Q: The target is the ribonuclease VapC from the Terrabacteria group, possibly a single domain of it: MKFLVDTSVLVDHLRGDARATKLLSELFRSDEVIGSVMSRTEIRAGMRAAEKRGTERLLNTLTWIPVDVEIADRAGELARRYRTSHPSLDTVDYVIAATVVVNEVAFYTRNVKHFPMIKGLRDAYSTSV

The starting binder is a nanobody: QVQLVESGGGSVQAGGSLRLSCAASGNIRKIKTMGWFRQAPGKEREGVAALYTDDGDTYYADSVKGRFTVSLDNAKNTVYLQMNSLKPEDTALYYCAAVDVPVDFGYLNAAQFVYWGQGTQVTVSA

Folding the sequences together gives this model.
Amino acid sequence: MKFLVDTSVLVDHLRGDARATKLLSELFRSDEVIGSVMSRTEIRAGMRAAEKRGTERLLNTLTWIPVDVEIADRAGELARRYRTSHPSLDTVDYVIAATVVVNEVAFYTRNVKHFPMIKGLRDAYSTSV
Amino acid sequence: QVQLVESGGGSVQAGGSLRLSCAASGNIRKIKTMGWFRQAPGKEREGVAALYTDDGDTYYADSVKGRFTVSLDNAKNTVYLQMNSLKPEDTALYYCAAVDVPVDFGYLNAAQFVYWGQGTQVTVSA
Repeated sequence: MKFLVDTSVLVDHLRGDARATKLLSELFRSDEVIGSVMSRTEIRAGMRAAEKRGTERLLNTLTWIPVDVEIADRAGELARRYRTSHPSLDTVDYVIAATVVVNEVAFYTRNVKHFPMIKGLRDAYSTSV
Repeated sequence: QVQLVESGGGSVQAGGSLRLSCAASGNIRKIKTMGWFRQAPGKEREGVAALYTDDGDTYYADSVKGRFTVSLDNAKNTVYLQMNSLKPEDTALYYCAAVDVPVDFGYLNAAQFVYWGQGTQVTVSA
């Protein structure tokens, strides 16, 4: 099973968070780790100068899912469904959610409140350990 | 599972050289970062040198830059630390470490490494 990780987990790892690194290490051992190109955009936009080497390496390690028509249409459907009840969600949230649903992947995020359309979602670092 | 085994530690006079080796075995194809940490008595572990396994790009702590060289022999799955111009302050237990994801060298910390060797002692006398 493929694992989609979003911006929140990847940035935590890049900034030395051991919990994020432990999660990513476990996921990479199990199967393919993927991200939405929207997260790639956010990571490059927020990259600090000192982070350039690590950021480039991490981006080259993941498989990046583009926003194709199927994902775009699904994101639009989700936005129509949730915009009234969750007005703070933005297009990036809907695109990431659509990517998870269309590709039927496991999803890891720190931003659980941004993804009401994904049932049973817990904080990426919540654990039974 | 990944196993790391260090060797090459010992005692040497200041100004001398040692070469540490770290043999990696097991399921090692996913390892993306390898490196060397050291711990002096009463101190926390600190990063010494590291490399990315894909192209061998390296990092060195300022205290060892120009004196130590980290390298990878892919055929033997072995990482080396060549330590030249050793000083008494280099005395420490030296650990090999590895992890399955690229880590940012600007934030290099021991907590981000998953696999560890047992350590090998380096003692440098004045």

Where do they meet?

A: The site is mostly helical, with target residues H13, L14, R15, T21, L24, S25, F28, R29, E51, R53, R57 and T61 among those involved, plus G16 and R48 in loops. The binder's CDR3 covers most of it, CDR2 faces target R53 and R57, and CDR1 reaches target F28 and R29. Numbering is sequential along each chain. All structures and binding outcomes here come from computation, not measurement.

Q: Binder D100, in CDR3, lies against target S25 and R29, with a hydrogen bond to the serine and a salt bridge to the arginine. What does D100L do?

A: Predicted binding is improved, and this variant becomes the current lead. Leucine rests on the same residues and hydrogen-bonds to S25 through its backbone. Binder K30 gains a bond to the target's R29 backbone, though some polar contacts elsewhere go. Covering the arginine's hydrocarbon stem may be worth more than pairing with its charge.

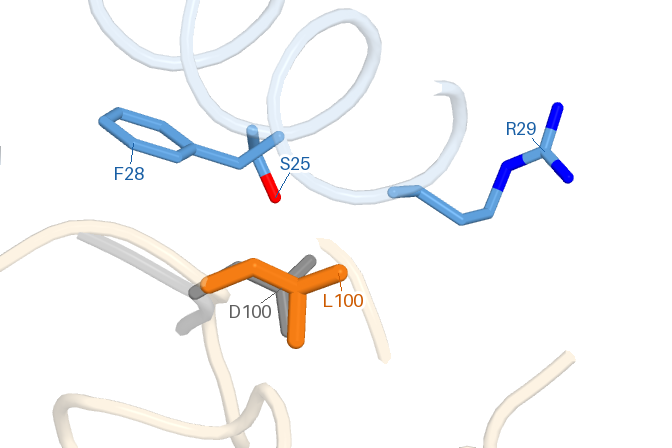
D100L beside target S25, F28 and R29, with the old side chain gray, the new one orange and target residues blue. In every panel, a dashed line is a polar contact in that particular model; the text follows the consensus of the predictions, so the two can differ.

Q: Binder Y115, in CDR3, now only grazes target S25 and R29. What about Y115H?

A: The edit is expected to reduce affinity, so tyrosine stays. Histidine makes no lasting contact with the target. The larger ring may shelter the interface edge or support the loop.

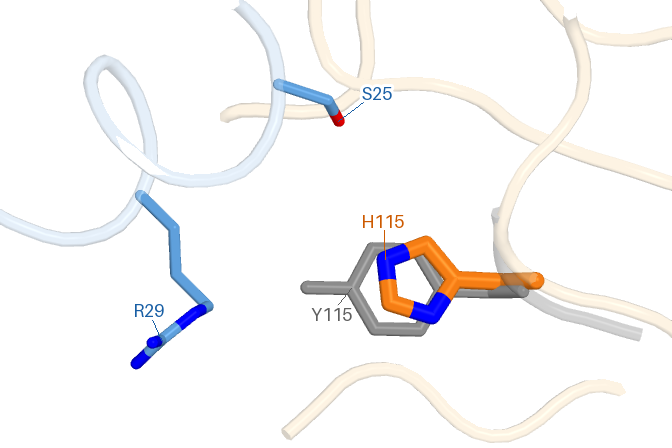
Y115H with target S25 and R29.

Q: In CDR2, binder Y52 leans on target R57. How does Y52D fare?

A: The modelled interaction gets much weaker, and the edit is dropped. Aspartate forms salt bridges with target R53 and R57, but binder D55 and D57 lose theirs to target R57. Another acid in this already acidic loop probably competes with its neighbours.

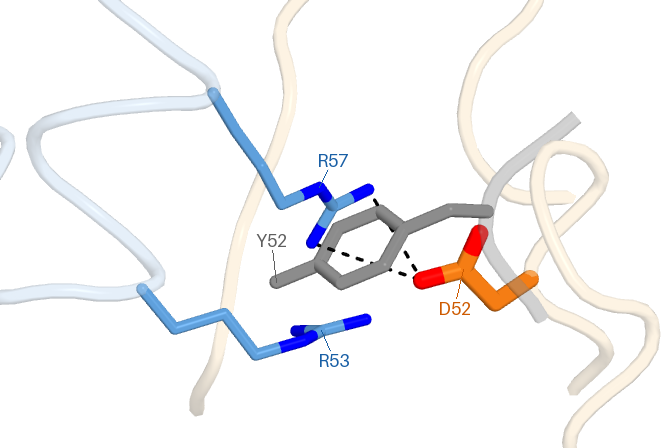
Y52D with target R53 and R57.

Q: Binder P102, in CDR3, sits against target R57 and T61, and its backbone hydrogen-bonds to target H13. What happens with P102M?

A: Predicted binding is sharply reduced, so proline stays. Methionine keeps those contacts, which leaves the drop unexplained by them. Proline's ring may hold the loop in a shape that fits the site.

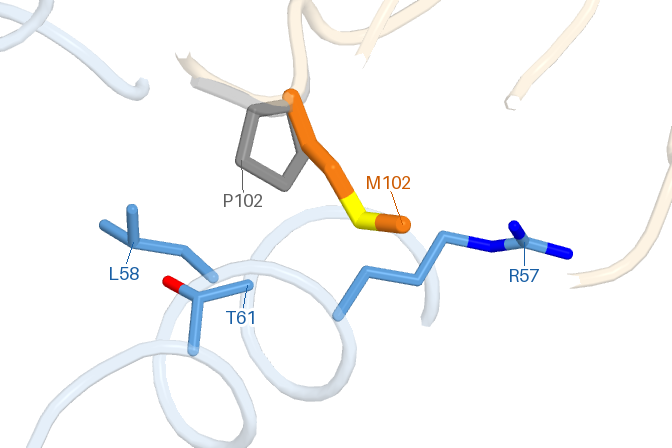
P102M with target R57, L58 and T61.

Q: Binder V99, near the start of CDR3, brushes target T21 and S25. And V99P?

A: It is predicted to diminish binding greatly and is not kept. The variant has no reliable modelled placement on the target, so its contacts cannot be read. Proline might distort the base of the loop.

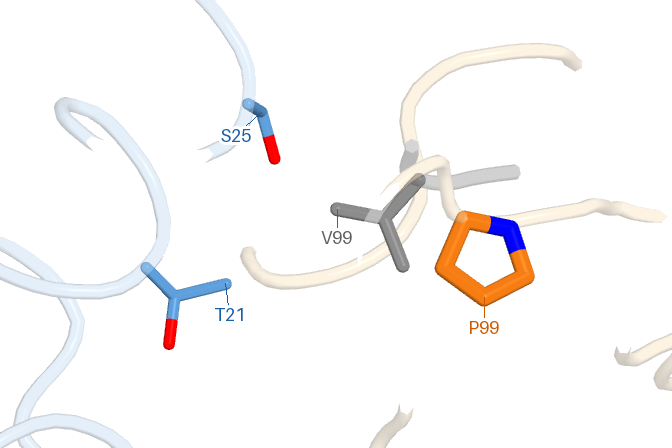
V99P with target T21 and S25.

Q: Binder I28, in CDR1, has no persistent target contact, while D104, in CDR3, skims target L14, A50, E51 and G54. What do I28T and D104N do together?

A: The pair is expected to enhance affinity and gives the new current lead. Binder T28 stays off the target. N104 hydrogen-bonds to the backbone of target L14 and lies against target E51, while binder V103 settles onto target H13. Replacing an acid near E51 with a hydrogen-bond donor plausibly helps, but neither edit is tested alone.

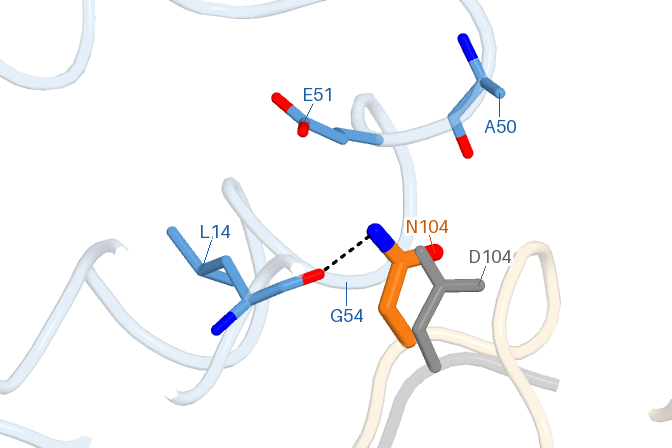
D104N with target L14, A50, E51 and G54.

Q: Binder P102 now touches target H13, R57, L58 and T61. Binder Y107, also in CDR3, rests on target R15 and E51 and hydrogen-bonds to R48. What about P102G with Y107P?

A: The modelled interaction becomes far weaker, and both are discarded. Binder G102 keeps only the backbone bond to H13, and P107 loses hold of the target. Lost side-chain contact and an altered loop shape are likely causes, though the blame cannot be divided.

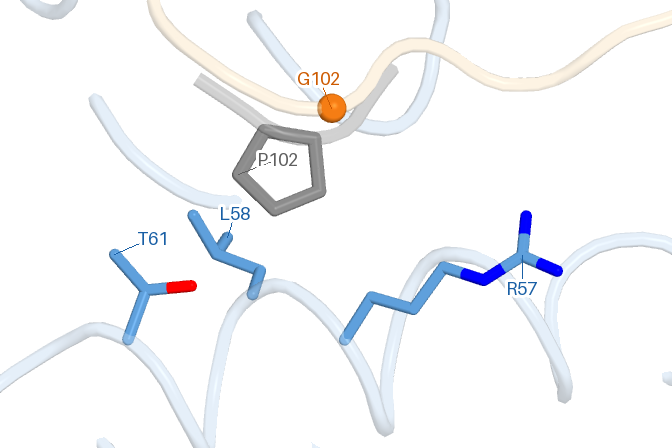
P102G with target R57, L58 and T61.

Q: Binder G106, in CDR3, makes only glancing contact with target A50. What does G106L do?

A: It is predicted to boost binding and joins the current lead. Leucine nestles against A50, and binder N104 gains side-on contact with target L14. Binder Q112 picks up target A18 but loses its bond to the target's H13 backbone. The leucine probably covers a small nonpolar patch that glycine leaves open.

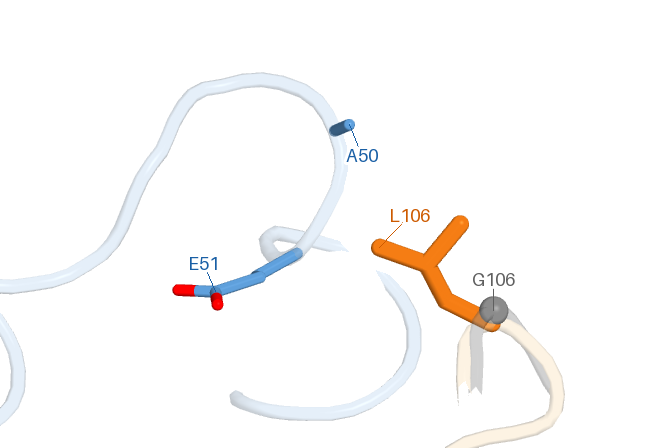
G106L with target A50 and E51.

Q: Binder Y52 still leans on target R57. Binder Y107 now lies along target L14, R15 and E51, hydrogen-bonding to the glutamate. How do Y52V and Y107L fare together?

A: Predicted binding is greatly reduced, and neither is kept. Binder V52 still touches R57, but L107 makes no stable contact, and binder V103 and N104 lose some packing. Leucine lacks tyrosine's reach and hydroxyl, which may matter, although the valine could also contribute.

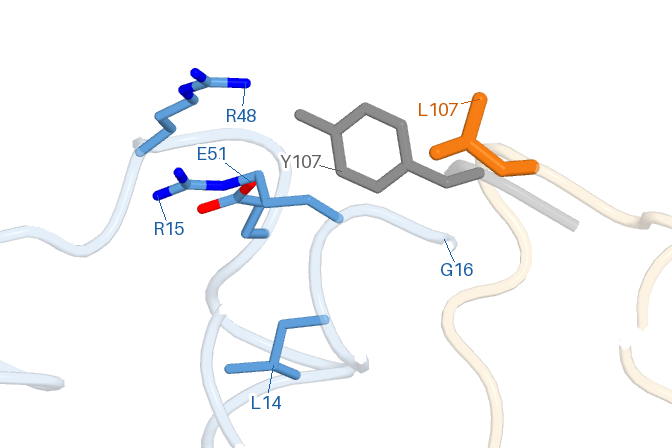
Y107L with target L14, R15, G16, R48 and E51.

Q: Binder V103, in CDR3, presses against target H13. What about V103A?

A: This edit is expected to reduce affinity substantially, so valine stays. Alanine no longer reaches H13, and binder N109 and Q112 lose contacts with target G16. Valine's branched side chain seems to help seat this whole stretch of loop.

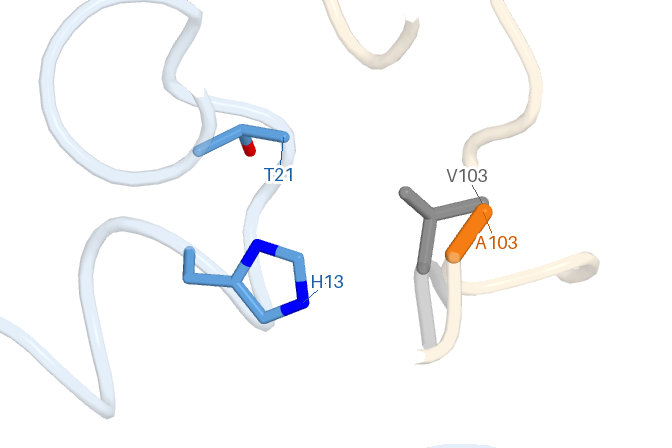
V103A with target H13 and T21.

Q: Back at binder Y52, against target R57, what does Y52N do?

A: Predicted binding is essentially unchanged, and the current lead stands. Asparagine also lies against R57, although binder D54 loses its salt bridge there. An aromatic ring appears dispensable, and the contrast with aspartate suggests that added charge was that variant's problem.

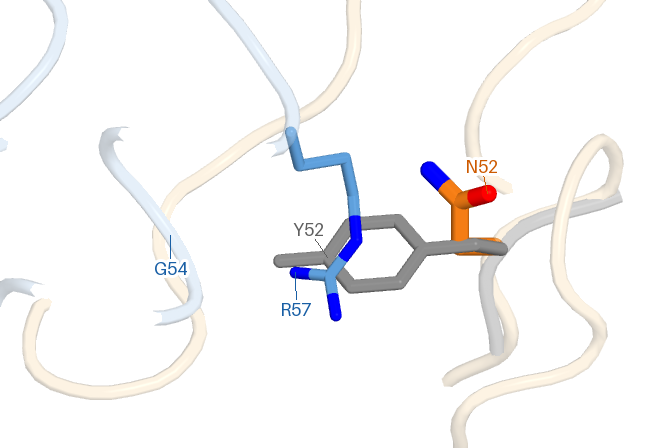
Y52N with target G54 and R57.

Q: Binder D57, in CDR2, forms salt bridges with target R53 and R57. Binder L100 rests on target S25 and R29. What happens with D57S and L100N?

A: The modelled interaction gets weaker, so the pair is set aside. Binder S57 holds only a hydrogen bond to target R57. N100 hydrogen-bonds to S25 but leaves R29, and binder K30 loses its bond to that arginine's backbone. This fits a preference for leucine at binder position 100, without isolating it.

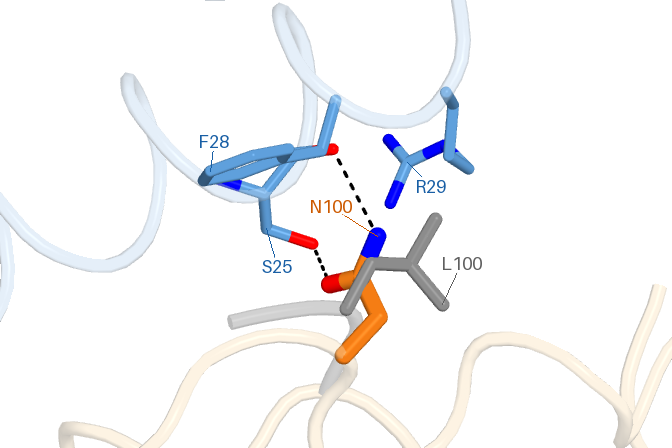
L100N with target S25, F28 and R29.

Q: Binder V99 still only brushes target T21 and S25. How does V99P fare in the current lead?

A: Predicted binding is again greatly reduced, and valine stays. Proline has no lasting target contact, binder L100 loses its backbone bond to S25, and binder K30 loses its bonds to the backbone of target F28 and R29. Valine's role is probably to position its neighbours.

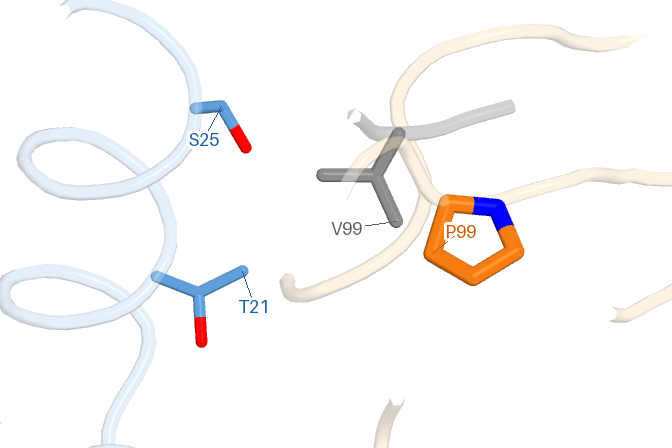
V99P with target T21 and S25.

Q: Binder D55, in CDR2, makes a salt bridge with target R57. And D55N?

A: The modelled interaction stays about the same, and the edit is not adopted. Asparagine only grazes the arginine, and binder D57 loses its bridge to it too. These bridges may add little individually, perhaps because water competes for the charges.

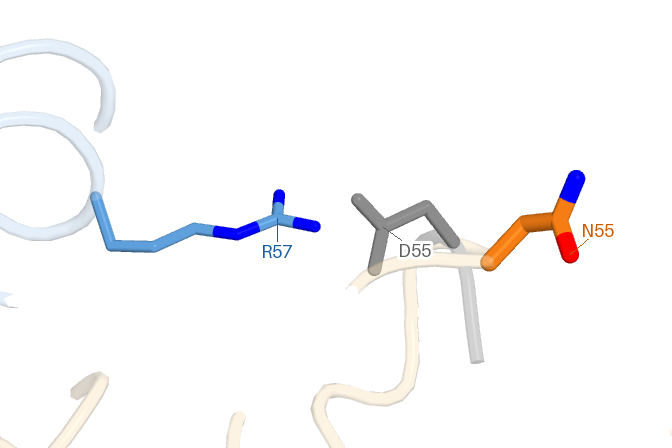
D55N with target R57.

Q: Binder Y52 touches target R57, and binder D57 pairs with target R53 and R57. What about Y52K with D57E?

A: Together they are predicted to diminish binding, so the current lead holds. Binder K52 makes only faint contact with target G54 and R57, while E57 bridges to R53 alone. A positive lysine beside arginines may be unfavorable, but the edits are not separated.

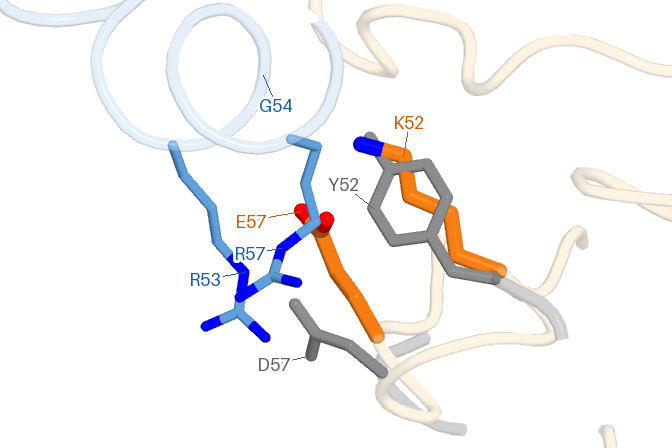
D57E and Y52K with target R53, G54 and R57.

Q: What does D57Y do by itself, in place of that binder aspartate and its bridges to target R53 and R57?

A: Predicted binding is about unchanged, and aspartate is retained. Tyrosine lies against R53, and binder P102 gains contact with target L58. The added packing may offset the lost salt bridges.

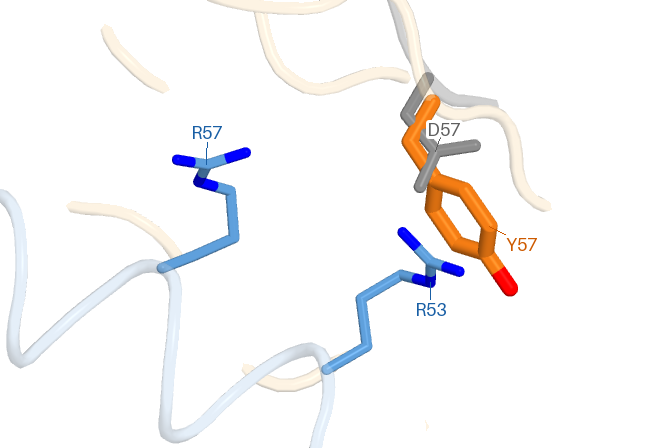
D57Y with target R53 and R57.

Q: Which design comes out best overall?

A: The one carrying I28T, D100L, D104N and G106L. Its predicted binding is greatly improved over the start, and its interface is modelled with confidence. Its sequence is: QVQLVESGGGSVQAGGSLRLSCAASGNTRKIKTMGWFRQAPGKEREGVAALYTDDGDTYYADSVKGRFTVSLDNAKNTVYLQMNSLKPEDTALYYCAAVLVPVNFLYLNAAQFVYWGQGTQVTVSA

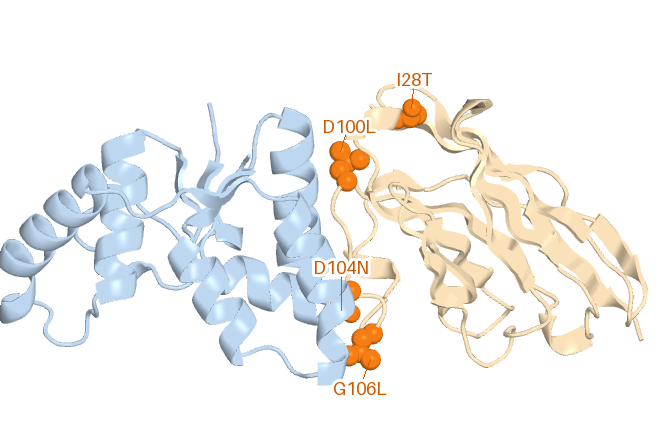
The whole final complex, with the target pale blue, the binder pale orange and side chains that differ from the start as orange spheres.

Q: What does this target want from a binder?

A: The predictions favor a well-shaped CDR3 with nonpolar side chains covering the helices. That means leucine at binder position 100 against target S25 and R29, proline at 102 against target R57 and T61, valine at 103 against target H13, and leucine at 106 against target A50. Binder V101, never varied, touches target H13, L24 and F28. Near target L14 and E51, they favor neutral asparagine at binder position 104 and tyrosine at 107, though both are judged only from paired edits.

CDR2 is more tolerant, with asparagine at 52 or 55, or tyrosine at 57, each leaving predicted binding about level. The predictions argue against another acid at binder position 52, proline at 99, replacing P102, shrinking V103 and histidine at 115. A new salt bridge to this arginine-rich site is not enough, by itself, to improve predicted binding.